The surface of the target that the binder covers is mostly helical, with one edge formed by strands and loops. It mixes acidic side chains with aliphatic and aromatic patches, so it offers a binder both charge and grease. The target is a DUF4240 domain-containing protein from Actinomycetes, and the binder is an antibody Fv, whose residues are numbered sequentially along each chain.

Target sequence: MMPSDFWSVIGSNVITSRADVTAALDRVEQRLRELDPPDLVAFEGQLDQNLDALDLSSLASIPVELAGGLVLEQTTDHFLYARCACLLAGRETARSVLEESERFSDFVAPALQSAESLLYLARKEYEKRTGEPMS

Starting design, heavy then light chain: VH: QVQLQQPGAELVMPGASVKLSCKASGYTYTHYVIHWVKQRPGEGLEWIGEIGPSDDRTNDNQKFKGKATLTVDKSSSTAYMQLSSLTSEDSAVYYCARLTLIPEGDDTNGYWGQGTSVTVSS VL: DIQMTQSPSSLSASLGGKVTITCKASQDIDDLLAWYQHKPGKGPRLLIHYASSLAPGIPSRFSGSGSGRDYSFSISNLEPVDIATYYCLQKLHLPTFGAGTKLELK

Predicted structure:
Amino acid sequence: MMPSDFWSVIGSNVITSRADVTAALDRVEQRLRELDPPDLVAFEGQLDQNLDALDLSSLASIPVELAGGLVLEQTTDHFLYARCACLLAGRETARSVLEESERFSDFVAPALQSAESLLYLARKEYEKRTGEPMS
Amino acid sequence: QVQLQQPGAELVMPGASVKLSCKASGYTYTHYVIHWVKQRPGEGLEWIGEIGPSDDRTNDNQKFKGKATLTVDKSSSTAYMQLSSLTSEDSAVYYCARLTLIPEGDDTNGYWGQGTSVTVSS
Amino acid sequence: DIQMTQSPSSLSASLGGKVTITCKASQDIDDLLAWYQHKPGKGPRLLIHYASSLAPGIPSRFSGSGSGRDYSFSISNLEPVDIATYYCLQKLHLPTFGAGTKLELK
């Protein structure tokens, strides 16, 4: 199930640089502040589901191309962060990657690893509002 | 607010194996990657390897190939590292950690366990 | 593997003073570098992330700078609590630490 609430919070974002990632994360964070704590928990669960949907070996095997032409395998951390970057781009992008795995190559750039923050936003907001960790 | 819990010490015989645990609490262990780091007395930090929520995806320092085996139990939020064929060179403190470039919350020490001191008796 | 060359290996400085530690990477690491403080009996503590950003709760007397292959870390207004070993870490790919810098106060 692809809940519409998750993608309404994510929005549709251009994700091509570290600055783009920062801007997208700022927008997501602002929208999360408008959710009640139960909806923050729901967002976290939907984030988990969408990350699982992208946990495919066809995506994990796409190499990272570094400055100077060095080509390396994605590390486990890198693959997780690349999936975060892909989700930040929005529903249409995530669907297109599932249909054409080579499109995932747009998200493996090291500059996009700051998309890692997506993992933490709902949990931070929940803890800020309730005084309790989300679990 | 992630907390990584490690046992404090292990005393082991040369040639034996030991399995070190790293229990995560304060977060849902669905996607986070756990790293393992070695520090011998008086020496620096040395990266051993990483493991995600599935045993299928690990990345290891080639130096530790055949020495360290990483596993995870998702249901208990516990990562494991088994060290085999122990020698005195394996006597060290072993940390589990999240090696994040994006800090979460104000407790930045919570990204690392307190370490397990392994002593291989000779 | 990406090598991190950290200098110096040890420092001795006075309270209230300033120290600077450097790390040089064997290739461009695109600011994917962290600085850690490590005290005996505890896990390392993240001070600086993305080469120059302070981690939450870290005093502004800590700073990081640099780009490409060359990175610096400074502590100003040194306090007794700053006695520790400091490490850089790159995360462009498989993580590697610098060799560490032991800081002692005179």

Both the structures and the effects on binding described here are computed, and no experiment has yet tested them. In the starting model, heavy E50 and N59 hydrogen-bond to target T76, heavy R57 and light K91 form salt bridges with target D55 and D77, and the heavy CDR-H3 lies along the target helix containing E116 and Y120. Each mutant is compared with the working design, meaning the best-ranked design so far.

The first mutant combines heavy Y27W (CDR-H1) with light L92K and L94R (both CDR-L3). Heavy Y27 only brushes target R123, light L92 packs against L66 and P110, and light L94 grazes T75. Put simply, these substitutions are predicted to leave binding about as it was, and the working design stands. Light K92 keeps its packing and adds a backbone hydrogen bond to target Q113, but heavy W27 finds no stable partner and heavy N59 loses its hydrogen bonds to T76. Gains and losses may roughly cancel.

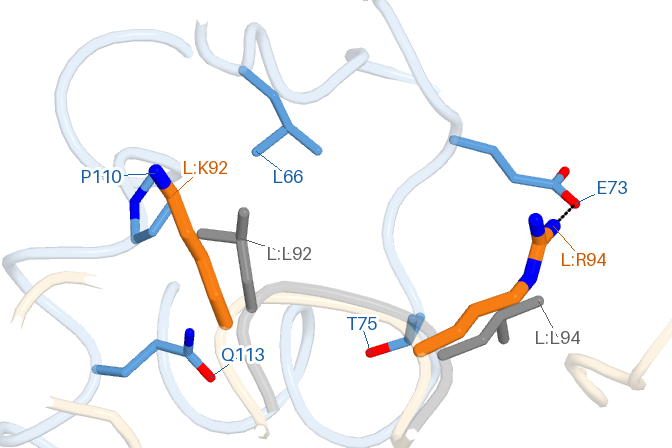
Close-up of light L92K and L94R, with old side chains in gray, new ones in orange, and target residues L66, E73, T75, P110 and Q113 in blue. Each close-up shows one of several predicted models, with close polar atoms joined by dashes; the discussion ignores those that don't recur across predictions.

The next mutant carries heavy E50K (CDR-H2) and L99S (CDR-H3). Heavy E50 hydrogen-bonds to both the side chain and backbone of target T76, although it sits near the like-charged D77; heavy L99 lightly touches D77. Once these substitutions are introduced, the predicted interaction weakens drastically, and the working design is kept. The model no longer places either new residue reliably, so the contacts cannot apportion the loss. Losing the glutamate's hydrogen bonds to T76 is one plausible contributor.

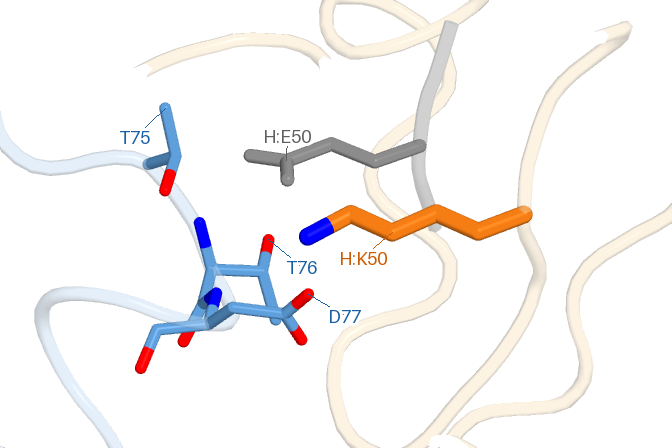
Close-up of heavy E50K, with target residues T75, T76 and D77.

Heavy T58L (CDR-H2) and I102A (CDR-H3) come together in the next mutant. Heavy T58 makes slight contact with target T76, while heavy I102 packs on S114, E116, S117 and Y120. The predicted call is enhanced binding, and both substitutions enter the working design. Heavy L58 touches T76 no more than threonine did. Heavy A102 packs only on E116 and S117, while heavy L101 gains a backbone hydrogen bond to E116 and heavy E104 a hydrogen bond to S117. The smaller alanine may let the loop sit closer to this polar stretch.

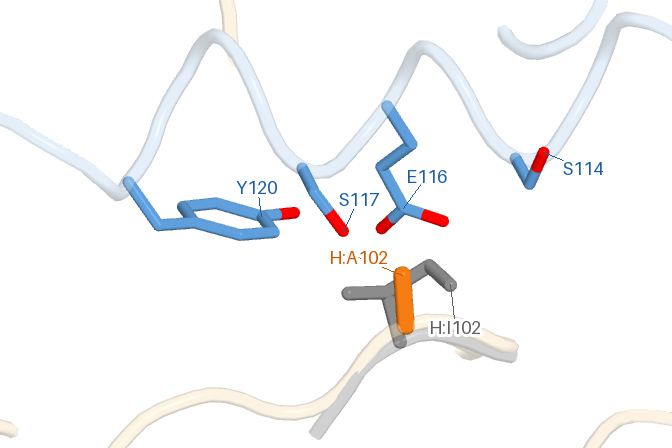
Close-up of heavy I102A, with target residues S114, E116, S117 and Y120.

Three substitutions follow: heavy Y32F (CDR-H1), heavy L101V (CDR-H3) and light L32H (CDR-L1). Heavy Y32 packs on target L119 and Y120, heavy L101 holds E116 through its backbone, and light L32 packs on P110. This variant is predicted to gain affinity, and it becomes the working design. Heavy F32 retains the same packing, heavy V101 adds packing on Y81, Q113 and E116, and light H32 hydrogen-bonds to the backbone of P110 while also packing on Q113. The added contacts fit the gain, though the three contributions cannot be separated.

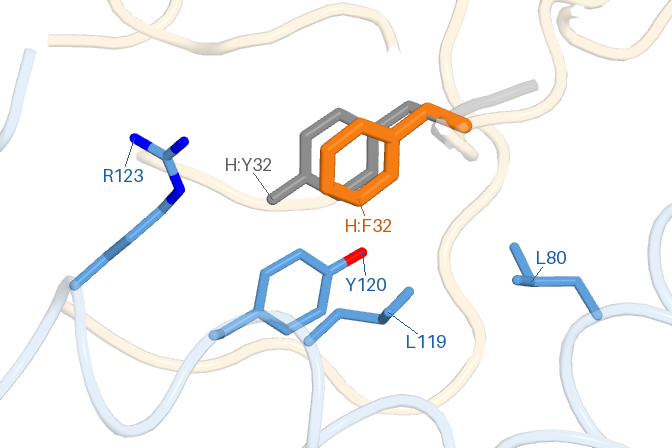
Close-up of heavy Y32F, with target residues L80, L119, Y120 and R123.

Heavy T30A and F32L both alter CDR-H1. Heavy T30 hydrogen-bonds to target D48 and packs on it; heavy F32 packs on L119 and Y120. For this binder, the pair is predicted to keep affinity about unchanged, so the working design remains. Yet heavy A30 only grazes D48 and heavy L32 has no stable contact. The contacts alone do not explain why so little is lost.

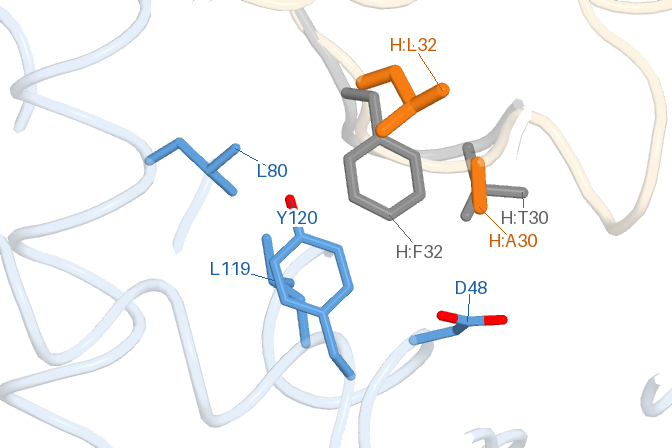
Close-up of heavy F32L and T30A, with target residues D48, L80, L119 and Y120.

Another mutant joins heavy T28W (CDR-H1) to R98K and A102R (both CDR-H3). Heavy T28 lightly touches target R123 and S135, heavy R98 hydrogen-bonds to Y120, and heavy A102 packs on S114 and S117 with backbone hydrogen bonds to E116 and S117. Against the working design, the mutant is predicted to be far weaker and is set aside. Heavy W28 has no stable partner, heavy K98 loses the hydrogen bond to Y120, and heavy V101 loses its packing on the target. The bulk of arginine at 102 may disturb the loop, but the other two changes could contribute.

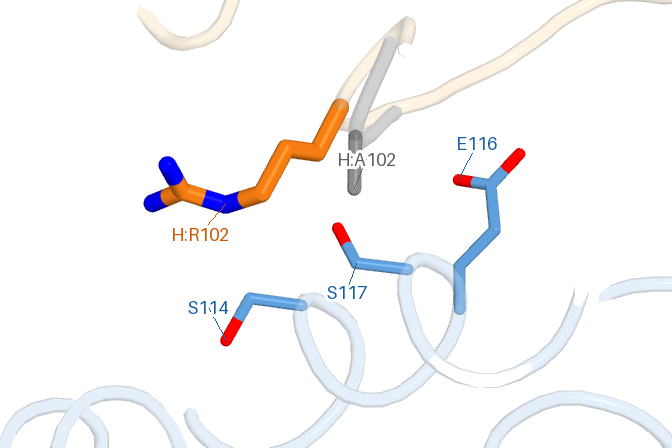
Close-up of heavy A102R, with target residues S114, E116 and S117.

Heavy T28V (CDR-H1) is paired with light L94M (CDR-L3). Heavy T28 again makes only light contact with target R123 and S135, and light L94 packs on T75. Put simply, binding is predicted to stay about the same, and the working design is retained. Heavy V28 has no stable contact, light M94 merely grazes T75, and heavy R98 loses its hydrogen bond to Y120. Both replaced residues contribute little packing to begin with, which may be why the change is tolerated.

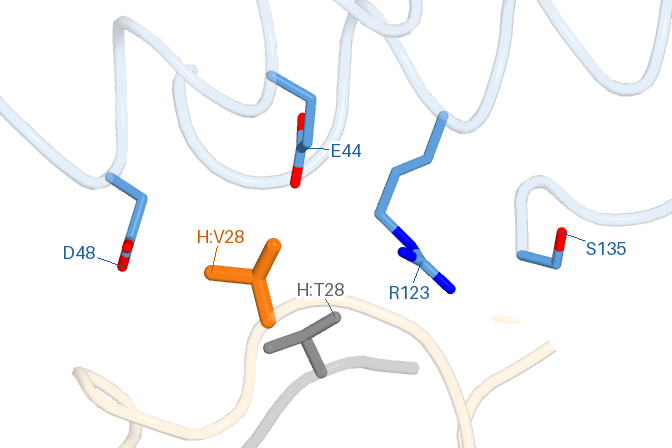
Close-up of heavy T28V, with target residues E44, D48, R123 and S135.

The next mutant has heavy R57H and N59F (both CDR-H2) and light H93L (CDR-L3). Heavy R57 forms a salt bridge with target D55 and packs on A60 and F79; heavy N59 hydrogen-bonds to T76. Light H93 packs on L66, L72, T75 and H78 and hydrogen-bonds to the backbone of E73. With these substitutions in place, the predicted interaction persists at about the same strength, and the working design holds. Heavy H57 keeps a hydrogen bond to D55, heavy F59 packs on E73, Q74 and T75, and light L93 packs on V64, L72 and H78. New packing may offset the lost polar contacts.

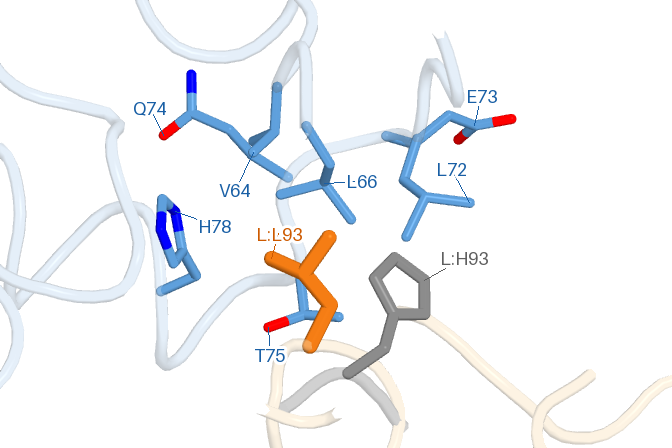
Close-up of light H93L, with target residues V64, L66, L72, E73, Q74, T75 and H78.

Heavy T100R and N109W both fall in CDR-H3. Heavy T100 hydrogen-bonds to target E116, whereas heavy N109 has no stable contact. The predicted call is reduced binding, and the working design is unchanged. This happens although heavy R100 forms a salt bridge with E116 and heavy W109 packs on Y120 and R123. Heavy V101 and A102 lose packing on E116 and S114, respectively, so the larger side chains may cost the loop more than they add.

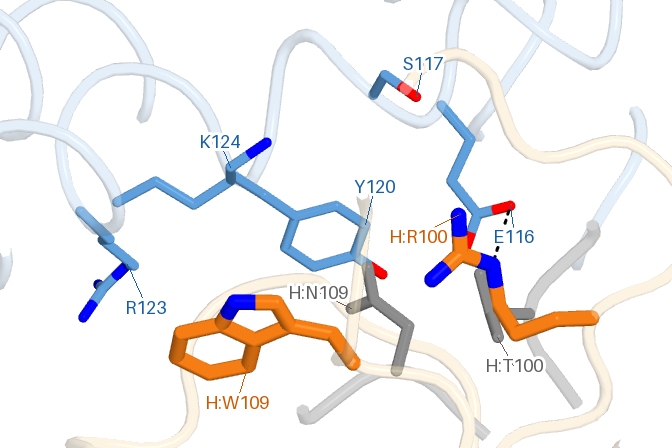
Close-up of heavy T100R and N109W, with target residues E116, S117, Y120, R123 and K124.

Heavy T28N (CDR-H1) and L58M (CDR-H2) replace two residues with only light contacts, to target R123 and S135 and to T76, respectively. This variant is predicted to keep roughly the affinity of the working design, which is not replaced. Heavy N28 gains a hydrogen bond to D48, while heavy M58 touches T76 as lightly as leucine did. The contacts do not show why the added hydrogen bond brings no benefit.

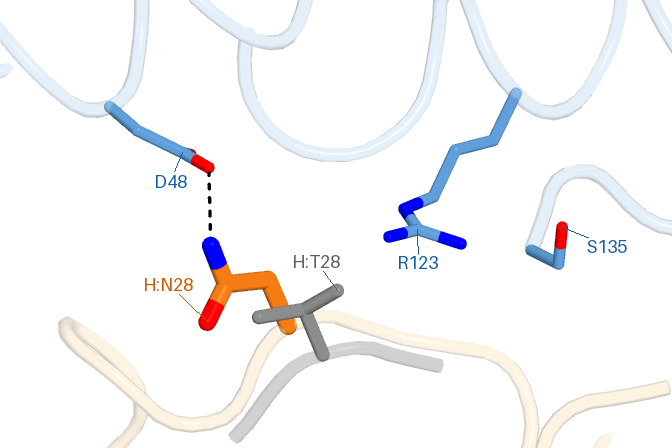
Close-up of heavy T28N, with target residues D48, R123 and S135.

Heavy F32R (CDR-H1) is combined with A102R and E104A (both CDR-H3). Heavy F32 packs on target L119 and Y120, and heavy A102 packs on S114 and S117 with backbone hydrogen bonds to E116 and S117. Heavy E104 forms a salt bridge with K124 and a hydrogen bond to S117, despite lying near E29. For this binder, the predicted result is much lower affinity, and the working design stays. Heavy R102 does gain a salt bridge with E116, but heavy R32 sits near like-charged R123 and heavy A104 loses the link to K124. Those charge changes plausibly contribute to the loss.

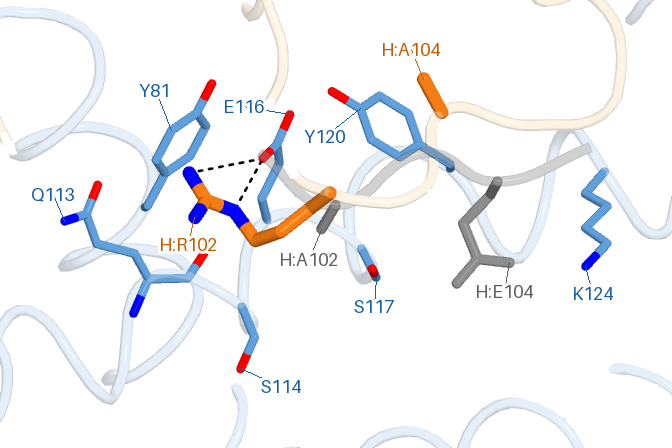
Close-up of heavy A102R and E104A, with target residues Y81, Q113, S114, E116, S117, Y120 and K124.

Heavy T100N, A102V and N109K all change CDR-H3. Heavy T100 hydrogen-bonds to target E116, heavy A102 has the packing and backbone hydrogen bonds just described, and heavy N109 has no stable contact. Against the working design, the mutant is predicted to be weaker and is not adopted. Heavy N100 hydrogen-bonds to Y120 instead, heavy V102 packs more widely, and heavy K109 remains without a partner. Heavy E104, however, loses its contacts with S117 and K124, perhaps because the bulkier valine shifts the loop.

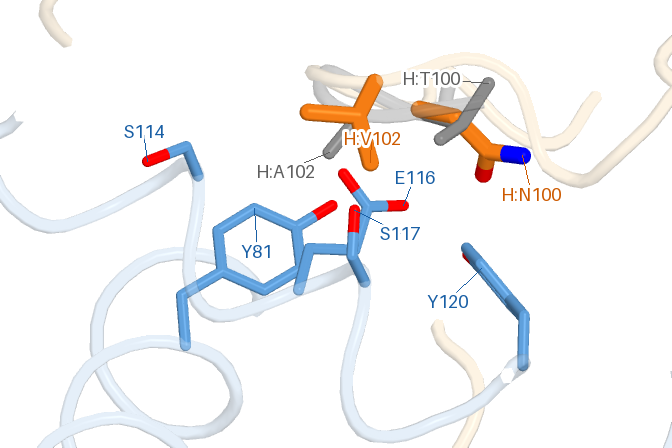
Close-up of heavy A102V and T100N, with target residues Y81, S114, E116, S117 and Y120.

Heavy G52A (CDR-H2) joins T100G (CDR-H3). Heavy G52 barely meets target T76, and heavy T100 hydrogen-bonds to E116. Put simply, the pair is predicted to make this binder hold the target far less tightly, and the working design remains. Heavy A52 still only touches T76, and heavy G100 has no side chain to bond with E116. The salt bridge between heavy R57 and D55 is also lost. Glycine's flexibility may loosen CDR-H3, though the effect of G52A is not isolated.

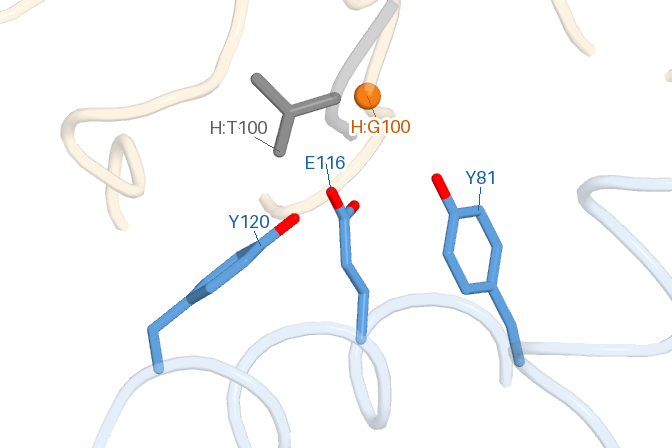
Close-up of heavy T100G, with target residues Y81, E116 and Y120.

Heavy F32W (CDR-H1), L58S (CDR-H2) and A102H (CDR-H3) form another mutant. Heavy F32 packs on target L119 and Y120, heavy L58 grazes T76, and heavy A102 holds S114, E116 and S117 as before. Once these substitutions are introduced, the predicted interaction weakens, and the working design is kept. Heavy W32 packs only on Y120, heavy S58 has no stable contact, and heavy H102 packs on Q113 and S114 without the backbone hydrogen bonds. The larger side chains at 32 and 102 may fit less well.

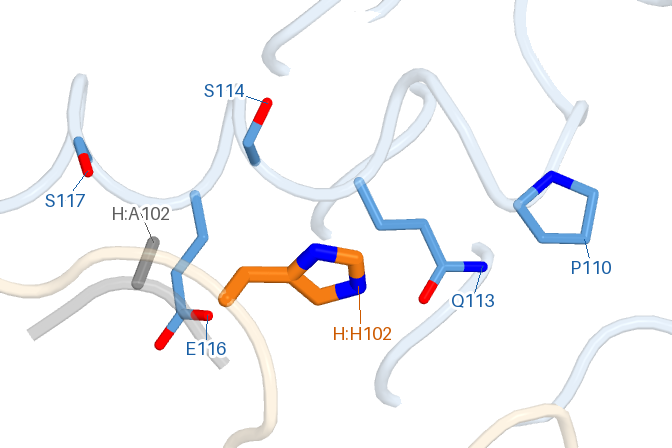
Close-up of heavy A102H, with target residues P110, Q113, S114, E116 and S117.

The best design overall is therefore the starting antibody with heavy Y32F, T58L, L101V and I102A and light L32H, and it is predicted to bind far better than the start.

Final design, heavy then light chain: VH: QVQLQQPGAELVMPGASVKLSCKASGYTYTHFVIHWVKQRPGEGLEWIGEIGPSDDRLNDNQKFKGKATLTVDKSSSTAYMQLSSLTSEDSAVYYCARLTVAPEGDDTNGYWGQGTSVTVSS VL: DIQMTQSPSSLSASLGGKVTITCKASQDIDDHLAWYQHKPGKGPRLLIHYASSLAPGIPSRFSGSGSGRDYSFSISNLEPVDIATYYCLQKLHLPTFGAGTKLELK

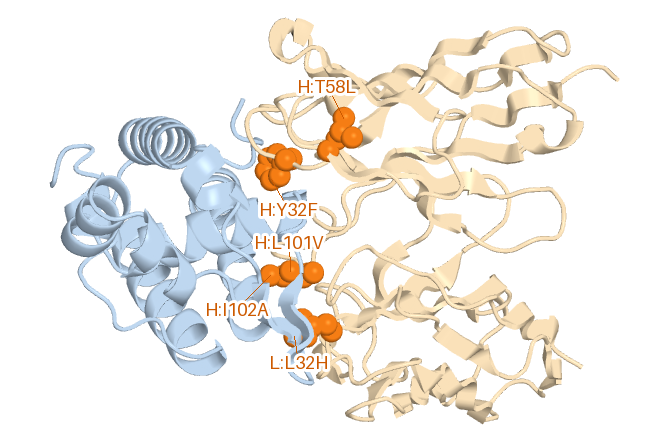
The whole final complex, with the target in pale blue, the binder in pale orange, and the side chains that differ from the start as orange spheres.

Taken together, the predictions favor a compact CDR-H3 along the target's E116 to K124 helix. Heavy 102 appears to want a small side chain: alanine is part of an improvement, while every mutant with arginine, valine or histidine there ranks lower, always alongside other changes. Heavy 100 seems best as threonine, since arginine, asparagine and glycine all appear in weaker mutants, and even a salt bridge with E116 does not rescue arginine. Heavy 104 probably benefits from an acid that can pair with K124. At heavy 32, phenylalanine suits L119 and Y120; leucine appears tolerated, whereas arginine and tryptophan occur only in weaker mutants. Heavy E50 is best left in place for its hydrogen bonds to T76, and a polar light 32 that reaches the backbone of P110 fits the better design. Heavy 28 and light 94 look permissive, although tryptophan at heavy 28 appears in one poor mutant. Heavy 57 and 59 and light 93 tolerate their combined change. The modelled contacts of heavy H31 with D48 and of light K91 with D77 also suit this acidic surface, but neither position is varied. The main thing to avoid is judging a substitution by its new contact alone: in CDR-H3, added bulk or charge often brings one while the predicted binding falls.